# Side-chain replacements in a nanobody against an NAD(P)-binding protein

The target was an NAD(P)-binding protein from leotiomyceta.

Target sequence, possibly a single domain: MSSSTPLVILCTGASRGIGFAIIQALASHPRTAGASFLLGCRSADKGKTAIDELRASKGITSSIEPVVLDVTSDESIRGALELVQRLYGRLDVLINNAGYAAIPSASEYSDWRDIYAKVYETNVTSVALMMQNFLPLLRKSTGTIINISSARGSAGLASGGALPPTVSVPYSVSKAALNMLTIETSRQVENQNVEFQLVSPGHCKTAFNGYRGTRDPLEGANVVVELVVARKSKYKNAGFWETRGASMDLVEIPW

Starting nanobody, numbered sequentially along the chain: EVQLVESGGGVVQPGRSLRLSCAASGFTFSSSIMHWVRQAPGKGLEWIGNISTGSRTYYNPSLKSLVTISRDDSTNTLYLQMNSLRAEDTAIYYCARDNFDPENYHGGFDLDSWGKGTLVTVSS

Predicted complex (target, then binder):
């Protein structure tokens, strides 16, 4: 049994959706229930609402604090770093979940430059800056970065015909770029004691199909939970993972 | 209140064509991604395709040559044109709205509102 200092876990975009489900699942898990959770949110009001909902859940007694954090703002990132440093002096897990998608116009292309730029800014550039700012703390803690990607970022699945057509080409491209950003950052010599992982939370469950290609947000969090709670070295560094169906077993997604 | 009402189903002979309609109300139709899904008797759900806000369409590859999806934003109506119908096209056909969320999108569909469906029977 490892001692001592409680883990500090930051998740961006955590006031709703998959980010909320990740905090909920980790706060409920025996191995991370004692951790301090930092719920990244763009709005203090939305953060408070999310935390009240988590605290109303049975079995959640963890410390959960809001962090007002806009990942597209350098000032906001620095403010979040200063807050984490001041309150805890450490960070053990960074979960980069904040993301953005949009559907470019088919007929005029007039919105393409702006949409591609905004999607890439949120899904790629912001993650690069988040990692750069928090890596000094993560190196000290021998910590973990988990970047929320998507199966849409897999060229192998797309070219092999395993995915239905996308409604957002820039989103798919951004997740492939996020995959490469994560791989190359993990290969830098100064980061060799930090674990890096990419995940797809899978498709969300629709009310219609029961499952096939969709899933409950809590099931989408399972891949993150396993990567956080597993013994160090169980999984190769800079892998690309999902769970299939209700299974908790990780499956590697092709690049 | 979101409402989706399919119409145009019925009995049709093999080889014929049929056009289904979906009348939408209670939301901004022109800004929504819309889907057609079907369920054959005793079978699971089968996704037919969708149409985006810019009228770009995407289809299930197994059905691509048989169907066309269109929309009329001035009348809030979604359409499904089906050609060369076969007995295996007998199904309940549903329209559905995608709850596309720019900040919580992960690459899949989130069909939050459905019609009651319209039955198509392809029978000789």
């Amino acid at each position: 049994m490892s001692s001592s200092t409680p883990l500090v876990i930051l998740c961006t975009g955590a006031s709703r959706g998959i980010g909320f489900a990740i905090i909920q699942a980790l706060a409920s898990h025996p191995r991370t229930a004692g951790a301090s959770f930092l719920l990244g949110c763009r709005s203090a009001d939305k953060g408070k609402t999310a935390i009240d909902e988590l605290r109303a859940s049975k079995g959640i007694t963890s410390s959960i604090e809001p962090v007002v954090l806009d990942v597209t703002s350098d000032e906001s990132i620095r403010g979040a770093l200063e807050l984490v440093q001041r309150l805890y002096g450490r960070l053990d897990v960074l979960i980069n979940n904040a993301g953005y998608a949009a559907i470019p116009s088919a007929s005029e292309y007039s919105d393409w430059r702006d949409i591609y730029a905004k999607v890439y800014e949120t899904n790629v550039t912001s993650v690069a800056l988040m990692m750069q700012n928090f890596l000094p703390l993560l190196r000290k803690s021998t910590g973990t970065i988990i970047n929320i990607s998507s199966a849409r970022g897999s060229a192998g699945l797309a070219s092999g015909g395993a995915l239905p057509p996308t409604v957002s080409v820039p989103y798919s491209v951004s997740k492939a770029a996020l995959n490469m950003l994560t791989i190359e950052t993990s290969r830098q010599v100064e980061n060799q004691n930090v674990e890096f992982q990419l995940v797809s939370p899978g498709h969300c469950k629709t009310a219609f199909n029961g499952y096939r290609g969709t899933r409950d947000p809590l099931e989408g969090a399972n891949v993150v939970v396993e990567l956080v709670v597993a013994r160090k070295s169980k999984y190769k560094n800079a892998g690309f993972w999902e769970t299939r169906g209700a299974s908790m077993d990780l499956v590697e997604i092709p690049w | 209140e979101v409402q989706l009402v399919e119409s145009g189903g019925g009995v049709v002979q093999p080889g014929r064509s049929l056009r289904l309609s979906c009348a939408a109300s209670g939301f901004t139709f022109s800004s929504s991604i819309m889907h057609w899904v079907r369920q054959a008797p005793g079978k699971g759900l089968e996704w037919i395709g969708n149409i985006s806000t810019g009228s770009r369409t995407y289809y299930n590859p197994s059905l691509k040559s048989l169907v066309t999806i269109s929309r009329d934003d001035s009348t809030n109506t979604l359409y499904l044109q089906m050609n060369s119908l076969r007995a295996e096209d007998t199904a309940i056909y549903y329209c559905a709205r995608d709850n596309f969320d720019p900040e919580n999108y992960h690459g899949g569909f989130d069909l939050d509102s459905w019609g009651k469906g319209t039955l198509v029977t392809v029978s000789s």

All structures and binding effects described here were computed, not measured.

## Round 1: F109P

Binding to the target under F109P was predicted to be preserved. In the starting design, which served as the first reference, Phe109 of the binder's CDR3 loop had no steady target contact. Proline packed on target Ala207, while binder Trp47 and His106 gained contacts with target Phe208 and His203, respectively. These additions brought no clear advantage, and phenylalanine stayed.

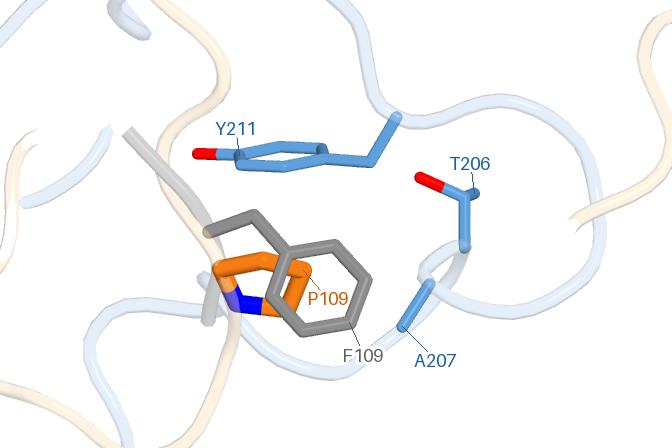
F109P near target Thr206, Ala207 and Tyr211, with the old side chain gray, the new one orange and target residues blue. Each close-up shows one of several predicted models, with close polar atoms joined by dashes; the text goes by what most predictions agree on, which may be fewer bonds.

## Round 2: Y105M

The predicted consequence of Y105M was greatly weakened binding. Tyr105 in CDR3 had packed against target Ala101 and Tyr171, and its backbone had hydrogen-bonded to the latter. With methionine, the binder could not be placed reliably, suggesting that a flexible chain was a poor substitute for the flat ring. Tyrosine was retained.

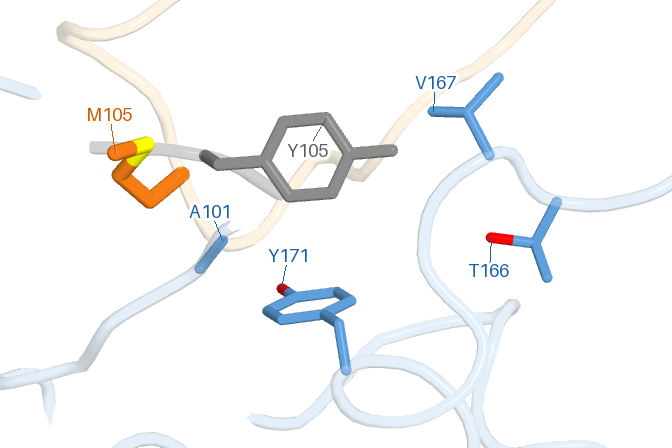
Y105M beside target Ala101, Val167 and Tyr171.

## Round 3: T53P

The T53P variant was predicted to associate more readily than the reference. Neither residue at this CDR2 position touched the target steadily, but the binder's framework residues Trp47, Asn60 and Pro61 all gained packing on target Phe208. Proline restricts the backbone and may have helped indirectly by shaping the loop. This variant became the reference.

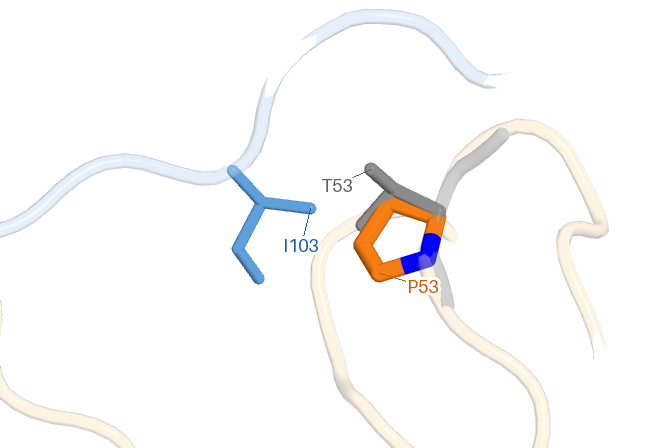
T53P shown with target Ile103.

## Round 4: H106D

Modelled binding under H106D was improved. His106 in CDR3 had rested against target Ile18 and Pro201. Aspartate kept the Pro201 contact and a backbone hydrogen bond to target Ser150, and added packing and a salt bridge with target Arg215.

Elsewhere, the backbone of binder Asn104 also bonded to that arginine, and binder Trp47 and Tyr58 gained packing, while binder Asp110 lost contact with target Thr214. The new pairing of opposite charges plausibly outweighed the losses. H106D was carried forward.

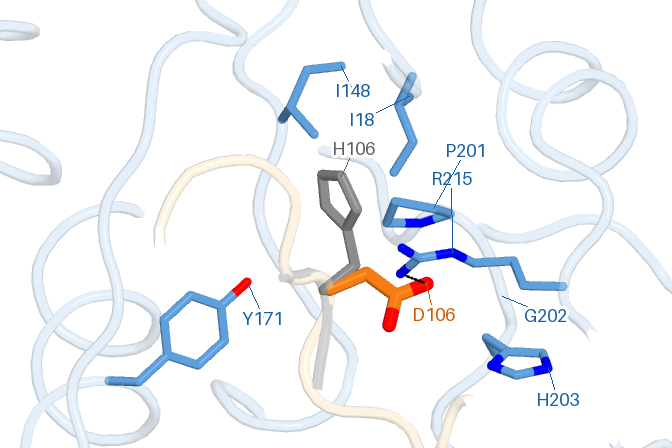
H106D among target Ile18, Pro201 and Arg215.

## Round 5: Y58N

The computed consequence of Y58N was strengthened binding. Tyr58 in CDR2 had lain across target Pro165, Thr166 and Val167. Asparagine still packed on Pro165 and formed a hydrogen bond to the Thr166 backbone, although binder Arg56 lost its bond to the backbone of target Ala106. A short amide may have suited the exposed backbone of this target loop better than a bulky ring. Y58N joined the reference.

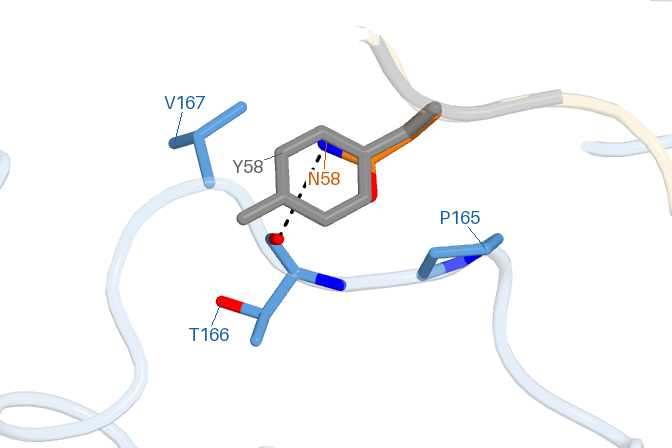
Y58N against target Pro165, Thr166 and Val167.

## Round 6: Y105M

Made on the updated reference, the Y105M variant was predicted to associate far less readily. Binder Tyr105 had still packed on target Ala101 and Tyr171, and methionine again yielded no dependable complex. The intervening replacements had apparently not made the ring dispensable, and it was kept.

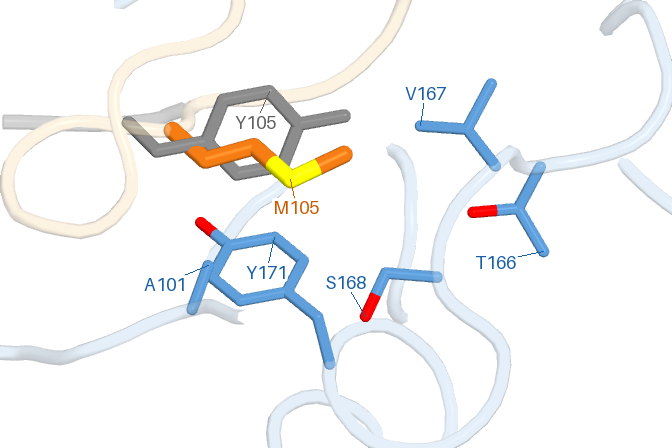
Y105M with target Ala101, Ser168 and Tyr171.

## Round 7: F100H

Binding under F100H was predicted to be severely impaired. Phe100 in CDR3 had covered the nonpolar side chains of target Ala101 and Ile103. Histidine is smaller and more polar, and probably matched this patch poorly, though the variant's placement was too uncertain to assign contacts. The reference was unchanged.

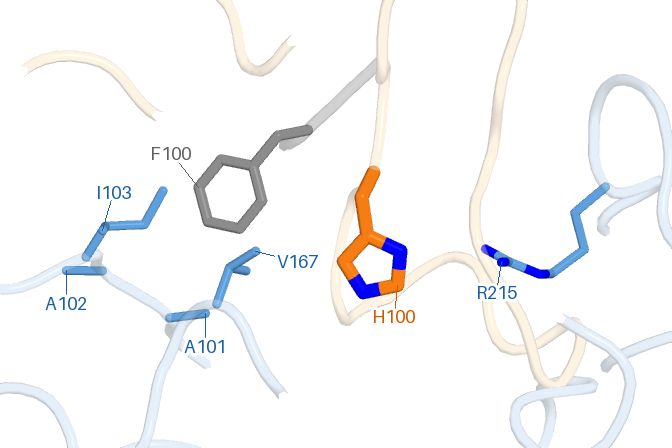
F100H laid onto the reference pose, near target Ala101, Ile103 and Val167.

## Round 8: E103Y

The expected consequence of E103Y was preserved binding. Glu103 in CDR3 had formed salt bridges with target Arg16 and Arg42. Tyrosine instead packed on target Tyr100 and hydrogen-bonded to target Lys118. One set of interactions seemed to compensate for the other, and glutamate remained.

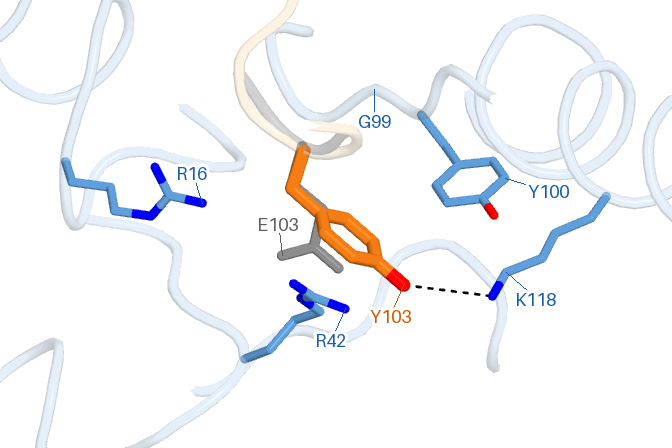
E103Y among target Arg16, Arg42, Tyr100 and Lys118.

## Round 9: G108R

The G108R variant was predicted to associate about as readily as the reference. Gly108 in CDR3 had only grazed target Cys204. Arginine packed along target Pro201 to Cys204 and on Arg215, and formed a salt bridge with target Glu219.

However, its positive charge lay close to target Arg212 and Arg215. Binder Glu103 also lost its salt bridge to target Arg16, binder Asn104 its packing on target Gly17, and binder Phe109 a backbone hydrogen bond to target Tyr211. Gains and costs appeared to cancel, and glycine was kept.

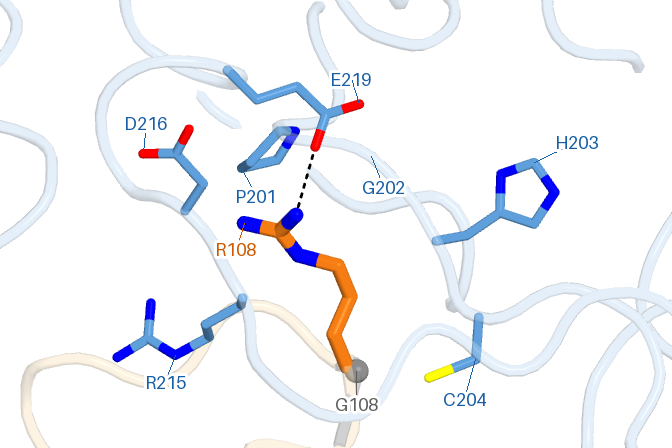
G108R alongside target Pro201, Cys204, Arg215 and Glu219.

## Round 10: Y105S

Computed binding under Y105S was sharply impaired, and no credible bound arrangement emerged. Serine offered a hydroxyl but lacked the ring that binder Tyr105 had set against target Ala101 and Tyr171. Together with the methionine results, this suggested that neither a hydroxyl nor a nonpolar chain alone sufficed. Tyrosine stayed.

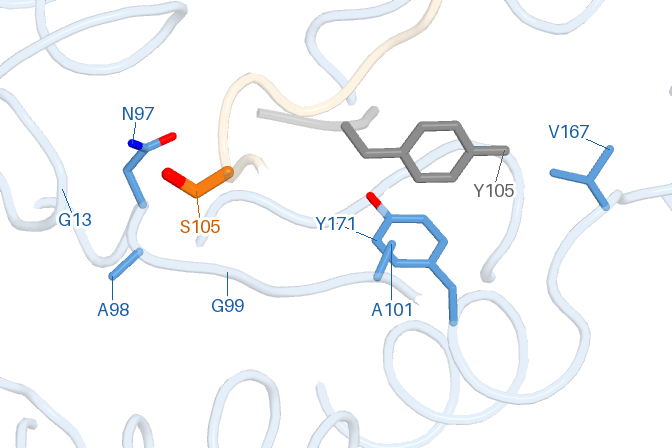
Y105S superimposed on the reference pose, with target Gly99, Ala101 and Tyr171.

## Round 11: F100L

The modelled consequence of F100L was much weaker binding. Leucine kept this CDR3 position's contact with target Ile103 but lost that with Ala101, while binder Leu45 gained packing on target Gly210. Since histidine had also fared poorly, the site seemed to need both the breadth and the nonpolar character of phenylalanine, which was retained.

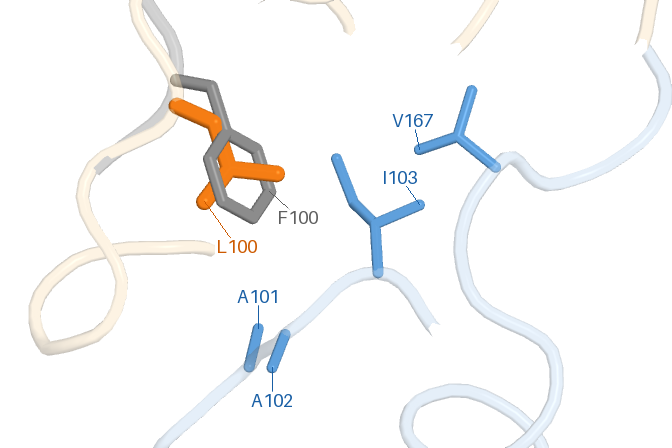
F100L near target Ala101, Ala102 and Ile103.

## Round 12: L111Q

The L111Q variant was predicted to associate far less readily than the reference. Leu111 in CDR3 had merely brushed target Gly213 and Thr214, yet glutamine left the binder without a reliable placement. Such slight contacts did not explain the loss; leucine may have supported the loop's own fold. The replacement was dropped.

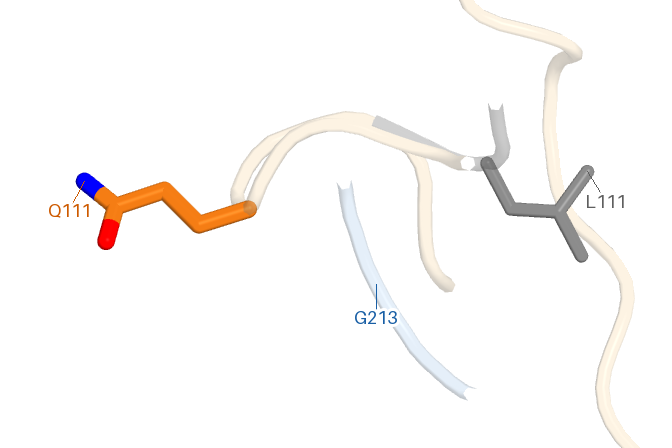
L111Q overlaid on the reference pose, beside target Gly213.

## Round 13: F109Y

Predicted binding under F109Y was preserved. In the current reference, binder Phe109 packed on target Pro164, Ala207 and Tyr211. Tyrosine kept the first two contacts and hydrogen-bonded to the backbone of target Pro165, but gave up both packing and a backbone bond with Tyr211. Binder Trp47 also lost contact with target Pro164, and binder Asn58 its bond to target Thr166. This apparently even exchange was not adopted.

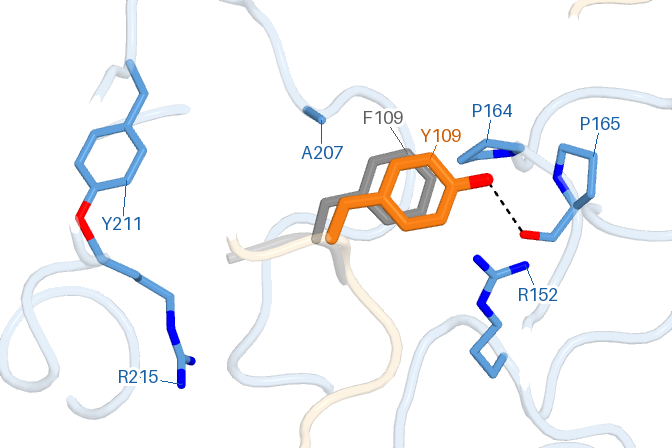
F109Y among target Pro164, Pro165, Ala207 and Tyr211.

## Round 14: N50I

The predicted consequence of N50I was weakened binding. Asn50 in CDR2 had scarcely reached target Val167. Isoleucine packed on that valine, but binder Ile33 lost its own contact there, and binder Phe109 lost its backbone bond to target Tyr211. The branched side chain may have displaced a useful neighbor, and the reference stood.

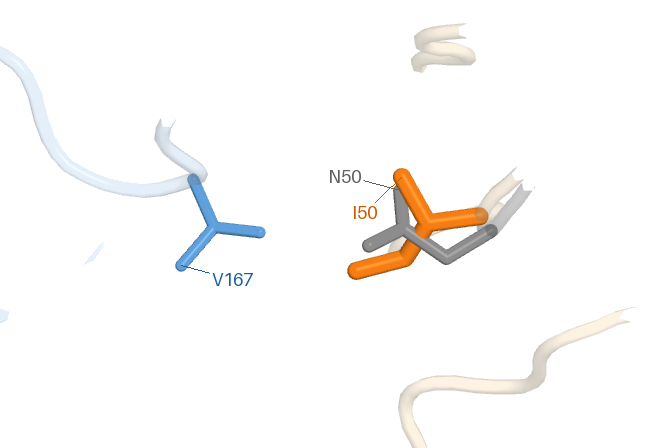
N50I next to target Val167.

## Round 15: N50K

The N50K variant was expected to associate much less readily than the reference. Lysine also turned the marginal contact with target Val167 into packing, and binder Trp114 gained contact with target Tyr211. However, the hydrogen bonds from binder Asn58 to target Thr166 and from binder Phe109 to target Tyr211 disappeared. Both replacements suggested limited room at position 50, with charge perhaps adding a penalty. Asparagine remained.

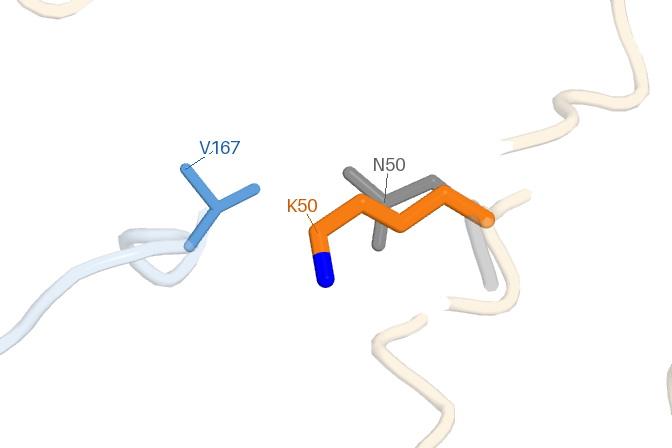
N50K next to target Val167.

## Round 16: G107R

Modelled binding under G107R was heavily impaired. Gly107 in CDR3 had hydrogen-bonded through its backbone to target Arg152, whereas the arginine variant gave no trustworthy complex. A long, positive side chain was probably hard to accommodate so near a target arginine, or the loop may have required glycine's flexibility. Glycine was retained.

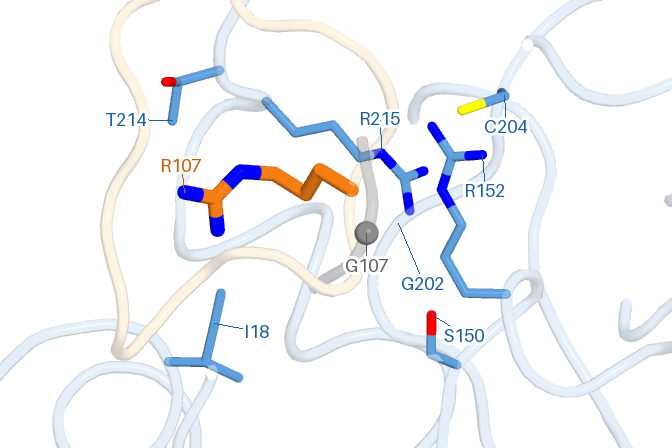
G107R among target Ser150, Arg152 and Arg215.

## The resulting design and the target's preferences

The best design carried T53P, Y58N and H106D, and its predicted binding was far better than that of the start.

Final sequence: EVQLVESGGGVVQPGRSLRLSCAASGFTFSSSIMHWVRQAPGKGLEWIGNISPGSRTNYNPSLKSLVTISRDDSTNTLYLQMNSLRAEDTAIYYCARDNFDPENYDGGFDLDSWGKGTLVTVSS

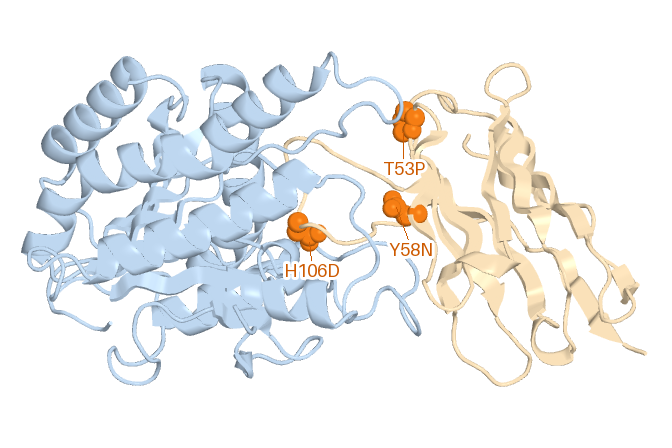
The final complex, with the target pale blue, the binder pale orange and the side chains from T53P, Y58N and H106D as orange spheres.

The predictions favored an interface carried mainly by the binder's CDR3. Its aromatic residues Phe100 and Tyr105 covered target Ala101, Ile103 and Tyr171, and Gly107 presented its backbone to target Arg152. Acidic side chains suited the other nearby arginines: binder Asp106 paired with target Arg215, binder Asp101 with target Arg16, and binder Glu103 with target Arg16 and Arg42. Some variation was tolerated, with tyrosine at binder position 103, arginine at 108, and proline or tyrosine at 109 each making little difference.

Outside CDR3, the predictions favored proline at binder position 53, which came with framework packing on target Phe208, and a short amide at position 58 to meet the backbone of target Thr166. In the binder, they disfavored removing the ring at 105, a smaller or more polar residue at 100, a bulky cation at 107, a polar substitute for Leu111, and a branched nonpolar or long charged side chain at 50. Above all, they favored keeping the aromatic contacts and matching polar groups to nearby partners over simply adding contact.